Interviewer: The target is the addiction module toxin RelE from Pandoraea: MPVARNRATETGQERIRIFVTRKFAGDARNAGIANDQLYKVAREWASRGVGGNPLGAGVVKARLRNGDFRALFLEKEEIWIIFAYLFDKQDEKNVGPKTLTGFKKLAKDFKNLPAKAFEEMLRSGALVEICKND

The starting nanobody, numbered sequentially along its chain, is: DVQLQESGGGSVQAGGSLTLSCTASGLTIGVEFEGWYRQAPGKERELIATILGGGKRWYKDSVQGRFIITRDNTGDNTKSTVTLQMNRLKPEDTAVYYCNTISFGLFNSTWGQGTRVTVSS

Here is the predicted structure of the unmutated complex.
């Protein structure tokens, strides 16, 4: 059982911003996973520390579509959540060790990007922001 | 796997120019980030320039107007070259320069080995 994360002292909850990669967006669309589920999962994790299994380095695994799918997302500065990898539980019960190691290295380097450079990345459209009521 | 090869470093007098190249292989599509960092002795590595999908560019204030990042995807689809044209170099630009790519789809953050740039006054 994943252990719920307590975030009772978190401030700035309404400022959290949620993004998907272009590949994740396509995979989610093909899997019938709507943006409102992604929004709810990210918000519950950010505000209450529930619904996710932290894997280290700011990488979190979460269940989607009644547990049929898993997503990996990363947190940056506790105000940005980026969904990046989606897999069907039937095809893959867990992330392989090489893939997880690579994603953790990626997450560490991504978290170290200066905020201004990250904002330009968002402006470029490399990541797609999702909002409430999408 | 993504592999990066850097070249073009060297020594130059202040006011001079250098062009750094970073050739990536194993990239066919869809990186979220390509950029140049530098690390001066005893300092932390700092991001100085990026080029993203669609050609959008970002520069750190200290290099804005002097450095130009470009991408050349000519040739086969398995290779990409990103260059950093560095003009009007100053002694404070002395550092080891690294290129980096981040691809969420490939679960990969890859760094080059670094190329040294020395700018003498």
């Amino acid at each position: 059982m994943p252990v719920a994360r307590n975030r009772a002292t978190e401030t700035g909850q309404e400022r959290i911003r949620i993004f998907v990669t272009r590949k994740f967006a396509g995979d989610a669309r093909n899997a019938g996973i709507a943006n409102d589920q992604l929004y709810k999962v990210a918000r519950e994790w950010a505000s209450r520390g529930v619904g996710g299994n932290p894997l280290g380095a700011g990488v979190v695994k979460a269940r989607l579509r009644n547990g049929d799918f898993r997503a990996l997302f990363l947190e940056k500065e506790e105000i940005w959540i980026i969904f990046a990898y989606l897999f069907d539980k039937q095809d893959e019960k867990n992330v392989g060790p090489k893939t997880l190691t690579g994603f953790k290295k990626l997450a560490k380097d991504f978290k170290n990007l200066p905020a201004k450079a990250f904002e330009e990345m968002l402006r470029s459209g490399a990541l797609v922001e999702i909002c409430k009521n999408d | 796997d993504v592999q990066l090869q850097e070249s073009g470093g060297g020594s130059v007098q202040a006011g001079g120019s250098l062009t750094l190249s970073c050739t990536a292989s194993g990239l066919t599509i869809g990186v979220e980030f390509e950029g140049w960092y530098r690390q001066a002795p005893g300092k932390e590595r700092e991001l100085i320039a990026t080029i993203l999908g669609g050609g959008k560019r970002w520069y750190k204030d200290s290099v804005q107007g002097r450095f130009i990042i470009t991408r050349d995807n000519t040739g086969d689809n398995t290779k990409s070259t990103v260059t950093l044209q560095m003009n009007r170099l100053k002694p404070e630009d002395t550092a080891v320069y690294y290129c980096n790519t981040i691809s969420f789809g490939l679960f990969n953050s890859t760094w080059g080995q670094g190329t040294r740039v020395t700018v003498s006054s």

Designer: Every structure and outcome here is a computed prediction, with no measured affinity behind it.

Interviewer: The first mutant is Phe33Tyr + Trp58Phe + Phe104Val + Phe107Tyr. Phe33 in CDR1 touches the target's Leu113 and Met121, and Trp58 in CDR2 its Ala117 and Glu120. In CDR3, Phe104 covers RelE's Thr21, Leu74, Ile82, Ala84, Phe103, Leu106 and Phe110, while Phe107 meets Tyr85, Thr99 and Phe103.

Designer: Predicted affinity is about the same, so the starting design remains our template. Val104 keeps only the target's Thr21 and Phe110, while Tyr107 picks up Lys23 and Ala84. Tyr33 trades Met121 for Ala117, and Phe58 moves to Lys116. Gains and losses may cancel.

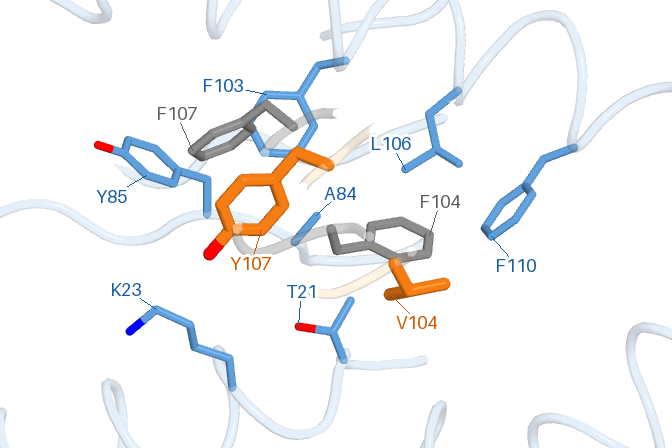
Phe104Val + Phe107Tyr near the target's Thr21, Tyr85, Phe103 and Phe110, with old side chains gray, new ones orange and target residues blue. Each close-up shows one of several predicted models, with close polar atoms joined by dashes; a bond that most other predictions lack is treated as absent in the text.

Interviewer: What about Lys56Arg? That CDR2 lysine only grazes the target's Glu120.

Designer: The computed affinity is essentially unchanged, and the template stays. Arg56 forms a salt bridge with Glu120 and rests against RelE's Arg123 and Ser124. Repulsion from Arg123 may offset the attraction.

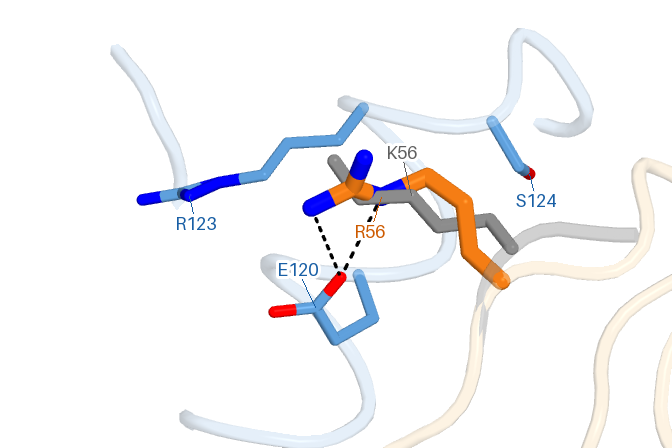
Lys56Arg with the target's Glu120, Arg123 and Ser124.

Interviewer: And Ser103Asp, in CDR3? The serine makes only faint contact with the target's Leu106.

Designer: Predicted affinity is lower, so we keep serine. The mutant has no reliable placement, and the old contact explains little. A charge beside a hydrophobic surface may be costly, or it may disturb the loop.

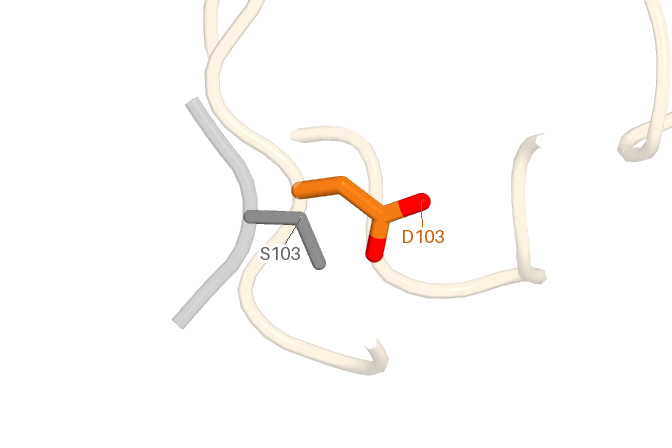
Ser103Asp, with no target residue near enough to be drawn.

Interviewer: Next is Phe107Val + Ser109Thr. Phe107 lies against the target's Tyr85, Thr99 and Phe103. Ser109, also in CDR3, touches its Leu106 and hydrogen-bonds to Asp109 and, through the backbone, Lys105.

Designer: The pair is computed to be strongly unfavorable and is dropped. No dependable pose emerges. Valine may be too short, or threonine's methyl may crowd the hydrogen bonds; I can't separate the two.

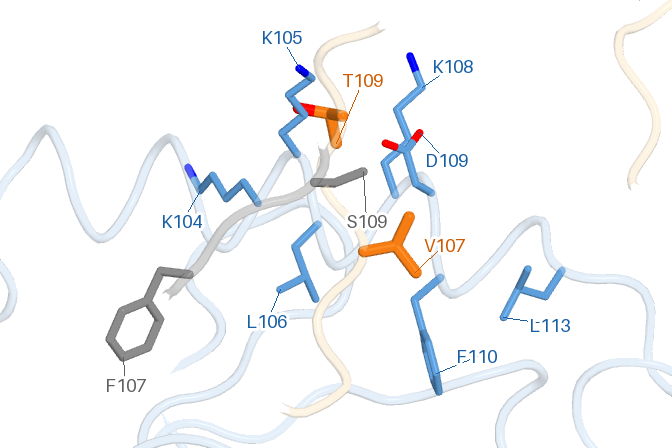
Phe107Val + Ser109Thr laid onto the template's pose, near the target's Lys105, Leu106 and Asp109.

Interviewer: How does Ile102Thr fare? This CDR3 isoleucine sits against the target's Leu106 and Phe110.

Designer: Its predicted affinity is much lower, so isoleucine stays. The binder's position becomes uncertain. Threonine is smaller and brings a hydroxyl, which probably suits those greasy neighbors poorly.

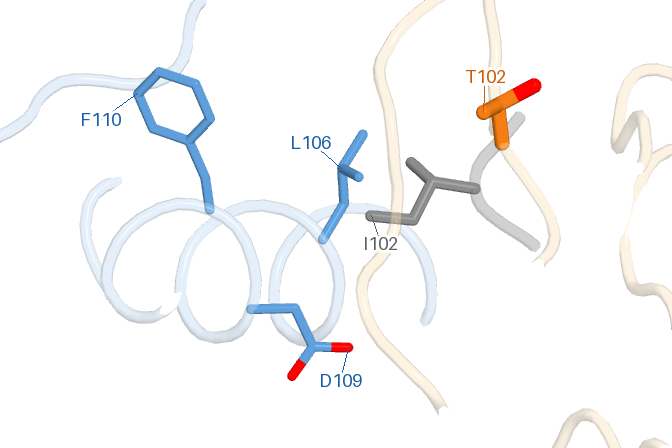
Ile102Thr beside the target's Leu106, Asp109 and Phe110.

Interviewer: Then Glu32Phe + Phe33Tyr, in CDR1. Glu32 brushes the target's Thr21, Met121, Ala126 and Leu127, and Phe33 contacts its Leu113 and Met121.

Designer: This is computed to be very unfavorable, and neither change is kept. There is no trustworthy complex to inspect. Tyr33 was tolerated in the first mutant, so crowding by Phe32 is a suspect, but neither change appears alone.

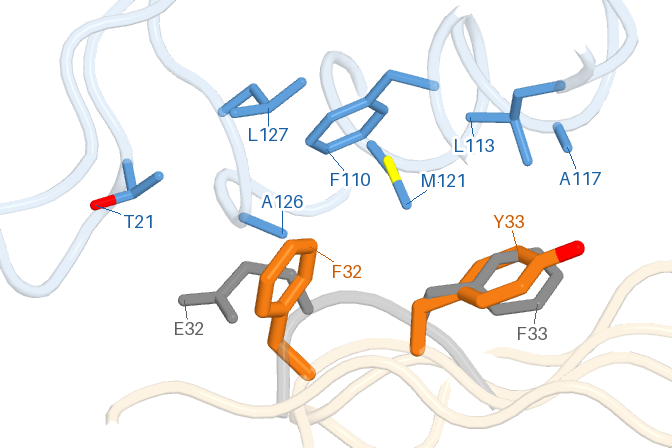
Glu32Phe + Phe33Tyr near the target's Leu113, Met121, Ala126 and Leu127.

Interviewer: Consider Leu52Gly + Lys56Arg + Phe104Tyr + Phe107Gly. Leu52 in CDR2 touches the target's Glu120, Met121 and Ser124, and Lys56 skims Glu120. The phenylalanines cover the patch around RelE's Phe103.

Designer: Predicted affinity is far lower, leaving the template as it is. The mutant finds no convincing pose. Arg56 alone was neutral, so likelier causes are the packing lost to the glycines or a tyrosine hydroxyl forced into a nonpolar site.

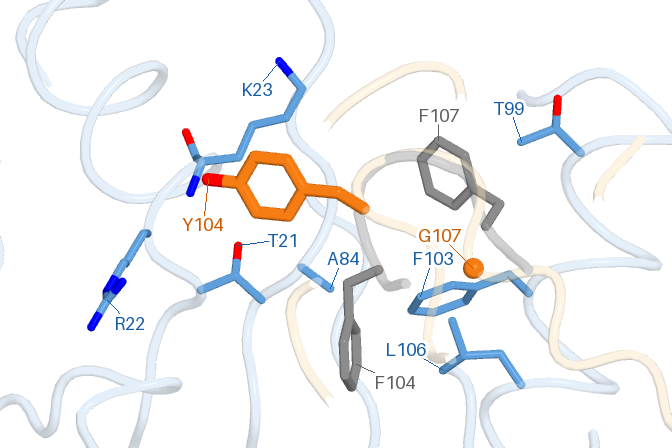
Phe104Tyr + Phe107Gly laid onto the template's pose, near the target's Thr21, Ala84, Phe103 and Leu106.

Interviewer: What happens with Phe104Leu alone? That ring occupies the patch including the target's Leu74, Ile82, Phe103 and Phe110.

Designer: Predicted affinity is much higher, and this becomes the template. The pose shifts: Leu104 now meets the target's Phe110, Met121, Leu122, Ala126 and Leu127, while the binder's Phe107 takes over most of the vacated patch. The benefit probably comes from that rearrangement, which lets CDR3 cover adjoining hydrophobic surfaces.

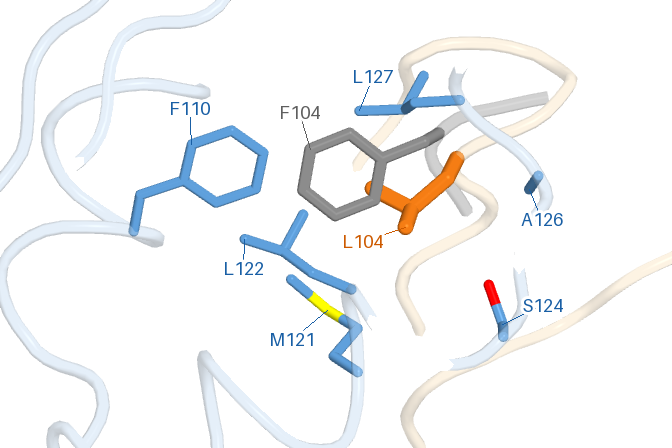
Phe104Leu, with the old binder laid onto the new pose, near the target's Phe110, Met121, Leu122 and Leu127.

Interviewer: And Gly54Asn? This CDR2 glycine has no consistent contact with RelE.

Designer: It is computed to be highly unfavorable, so glycine stays. Asn54 does hydrogen-bond to the target's Glu120, but the pose moves, and the binder's Glu32, Phe33 and Trp58 lose Ser124, Met121 and Pro114, respectively. The turn may need glycine's flexibility or small size.

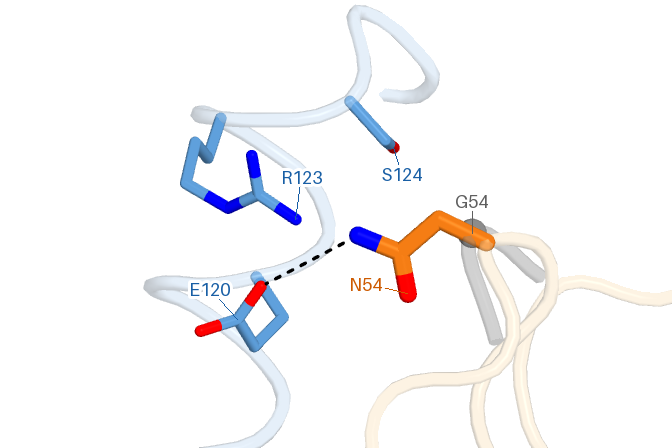
Gly54Asn, with the old binder laid onto the new pose, beside the target's Glu120, Arg123 and Ser124.

Interviewer: Now Leu52Val + Lys56Arg + Asn100Thr + Leu104Arg. Leu52 touches the target's Glu120, and Lys56 forms a salt bridge with it. Asn100 in CDR3 grazes RelE's Asp109, and Leu104 sits in the patch around Met121 and Leu127.

Designer: Predicted affinity is sharply lower, and none of this carries forward. The binding mode is unresolved. Burying arginine's charge at 104 is a plausible cause, though the other changes could contribute.

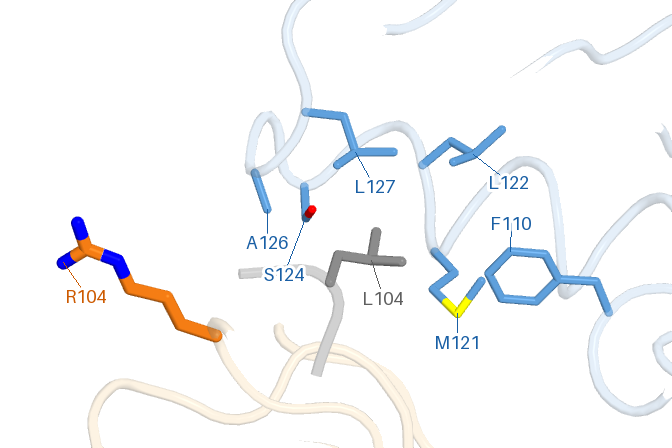
Leu104Arg laid onto the template's pose, among the target's Phe110, Met121, Leu122 and Leu127.

Interviewer: What of Lys56Arg + Trp58Leu + Phe107Leu + Asn108Arg? Lys56 pairs with the target's Glu120, Trp58 rests on its Pro114, and Phe107 covers Thr21, Leu74, Ile82, Ala84, Phe103 and Leu106. Asn108 in CDR3 hardly reaches RelE's Leu106.

Designer: The set is computed to be favorable and becomes the template. In a shifted pose, Leu107 contacts the target's Ala84, Tyr85, Phe103 and Leu106, Leu58 meets Lys116, and Gly54's backbone hydrogen-bonds to Glu120. Arg108 makes only slight contact, and Arg56 loses the salt bridge and approaches the like-charged Lys116. The smaller leucines may seat the binder better, but no single change can take credit.

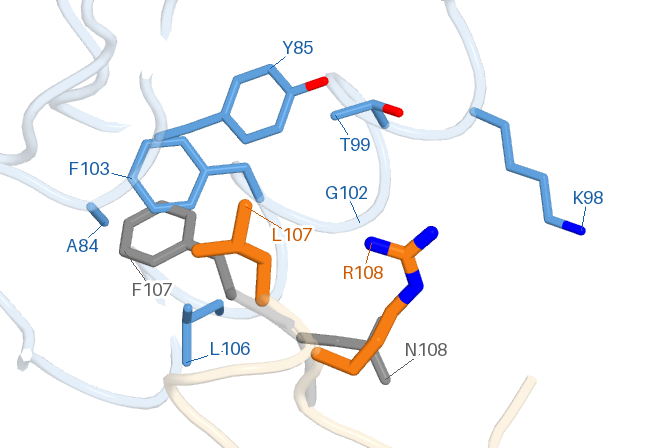
Phe107Leu + Asn108Arg, with the old binder laid onto the new pose, near the target's Ala84, Tyr85, Gly102 and Phe103.

Interviewer: Then Leu52Phe + Leu104Phe. Leu52 now touches the target's Ala117 and Glu120, and Leu104 its Thr21, Leu106, Phe110 and Leu127.

Designer: Predicted affinity is higher, so both enter the template. The rings keep those contacts, and Phe104 adds the target's Met121. The binder's Phe33 also regains Met121, and Arg56 bridges to Glu120, although Gly54 loses its hydrogen bond. Phenylalanine at 104 undoes an earlier favorable change, so the best size there may depend on the pose and neighbors, though Phe52 could be responsible for the gain.

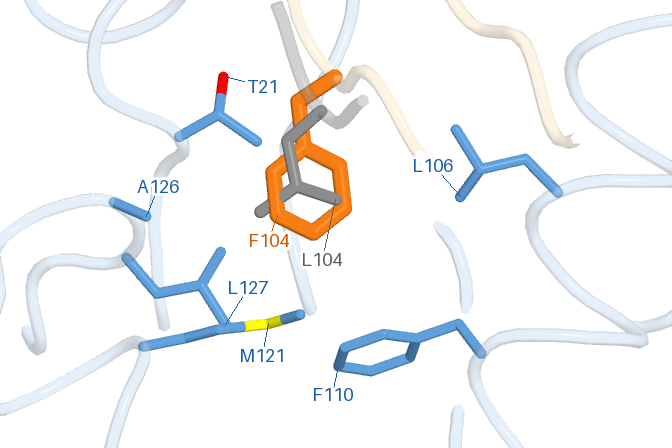
Leu104Phe among the target's Thr21, Leu106, Phe110, Met121 and Leu127.

Interviewer: How about Ile102Val? In this template the isoleucine leans on the target's Leu106.

Designer: That change is computed to be unfavorable, and isoleucine is retained. Valine still touches Leu106, so the contacts don't show why. Together with the threonine result, it suggests this site needs isoleucine's bulk.

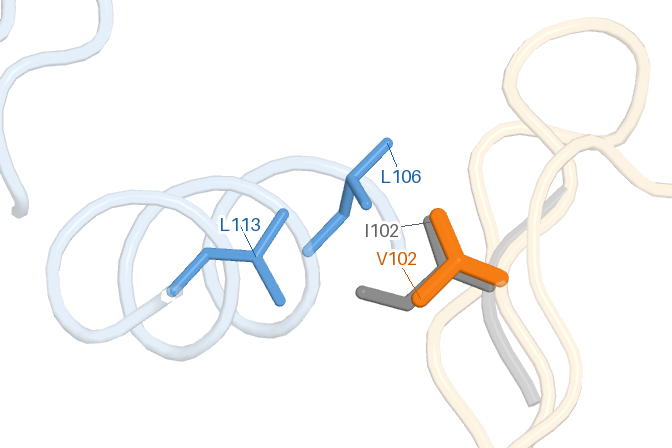
Ile102Val near the target's Leu106 and Leu113.

Interviewer: And Leu58Gln, where the leucine lies along the target's Lys116?

Designer: Predicted affinity is about level, and the template keeps leucine. Gln58 holds that contact and hydrogen-bonds to Lys116's backbone, while the binder's Tyr59 adds a backbone hydrogen bond to the same residue. Arg56 loses its salt bridge, which may cancel the gain.

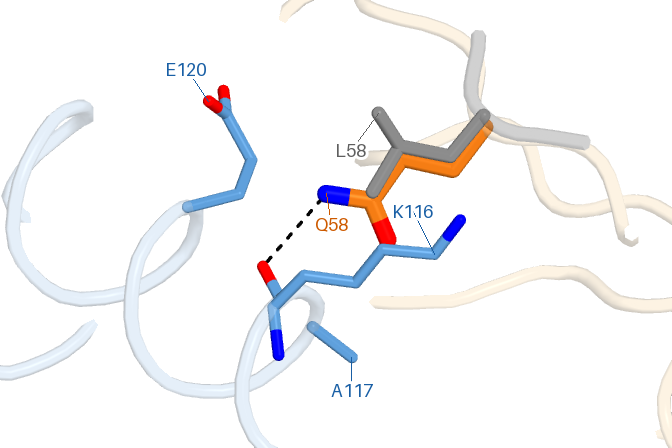
Leu58Gln beside the target's Lys116, Ala117 and Glu120.

Interviewer: Take Phe52Leu + Phe104Pro + Gly105Phe + Ser109Pro. Phe52 contacts the target's Ala117 and Glu120, and Phe104 the patch around Phe110 and Met121. Gly105 in CDR3 brushes RelE's Lys23, and Ser109 touches Leu106 and hydrogen-bonds to Asp109.

Designer: Predicted affinity is far lower, so the template stands. No pose is credible. The prolines remove a ring and a hydroxyl and, with the loss of glycine, probably distort CDR3.

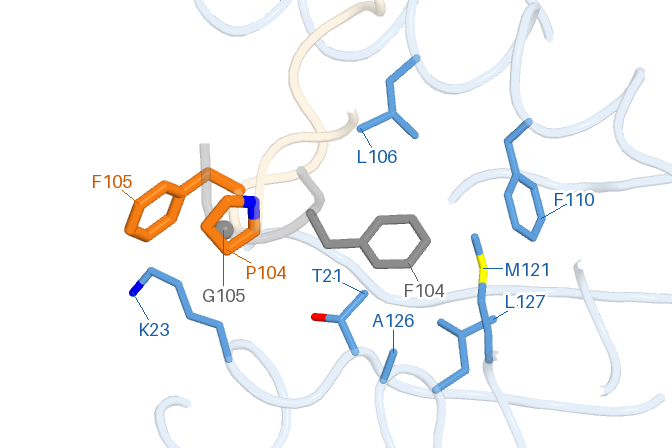
Phe104Pro + Gly105Phe laid onto the template's pose, near the target's Thr21, Lys23, Phe110 and Met121.

Interviewer: Which design is best overall?

Designer: The template carrying Leu52Phe + Lys56Arg + Trp58Leu + Phe107Leu + Asn108Arg relative to the start. Its modelled interface is confident, and its predicted affinity is much higher than the starting design's.

Its sequence is: DVQLQESGGGSVQAGGSLTLSCTASGLTIGVEFEGWYRQAPGKERELIATIFGGGRRLYKDSVQGRFIITRDNTGDNTKSTVTLQMNRLKPEDTAVYYCNTISFGLLRSTWGQGTRVTVSS

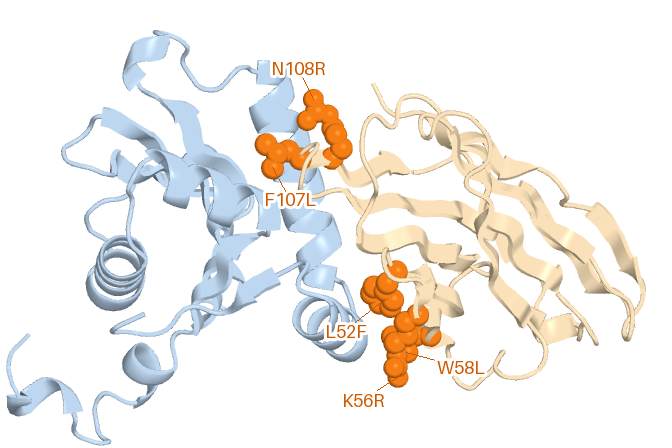
The final complex, with the target pale blue, the binder pale orange and side chains that differ from the start as orange spheres.

Interviewer: So what does this target want from a binder?

Designer: The predictions favor hydrophobic packing, led by CDR3. That means isoleucine at 102 against RelE's Leu106, phenylalanine or leucine at 104 against Phe110, Met121 and Leu127, and leucine or phenylalanine at 107 against Ala84 and Phe103. The binder's Phe33, Leu47 and Phe52 extend the contact along the target's stretch from Leu113 to Met121, while Ser109 and the framework's Trp111 hydrogen-bond to its Asp109.

The edge is more forgiving: binder position 56 accepts lysine or arginine near RelE's Glu120, and 58 accepts leucine or glutamine, but extra polar bonds bring no predicted gain by themselves. The predictions argue against shrinking the binder's Ile102, putting aspartate at 103 or replacing Gly54 with asparagine. Less certainly, because they come only in combinations, they also disfavor phenylalanine at 32, a charge at 104, very small residues at 107 and prolines in CDR3.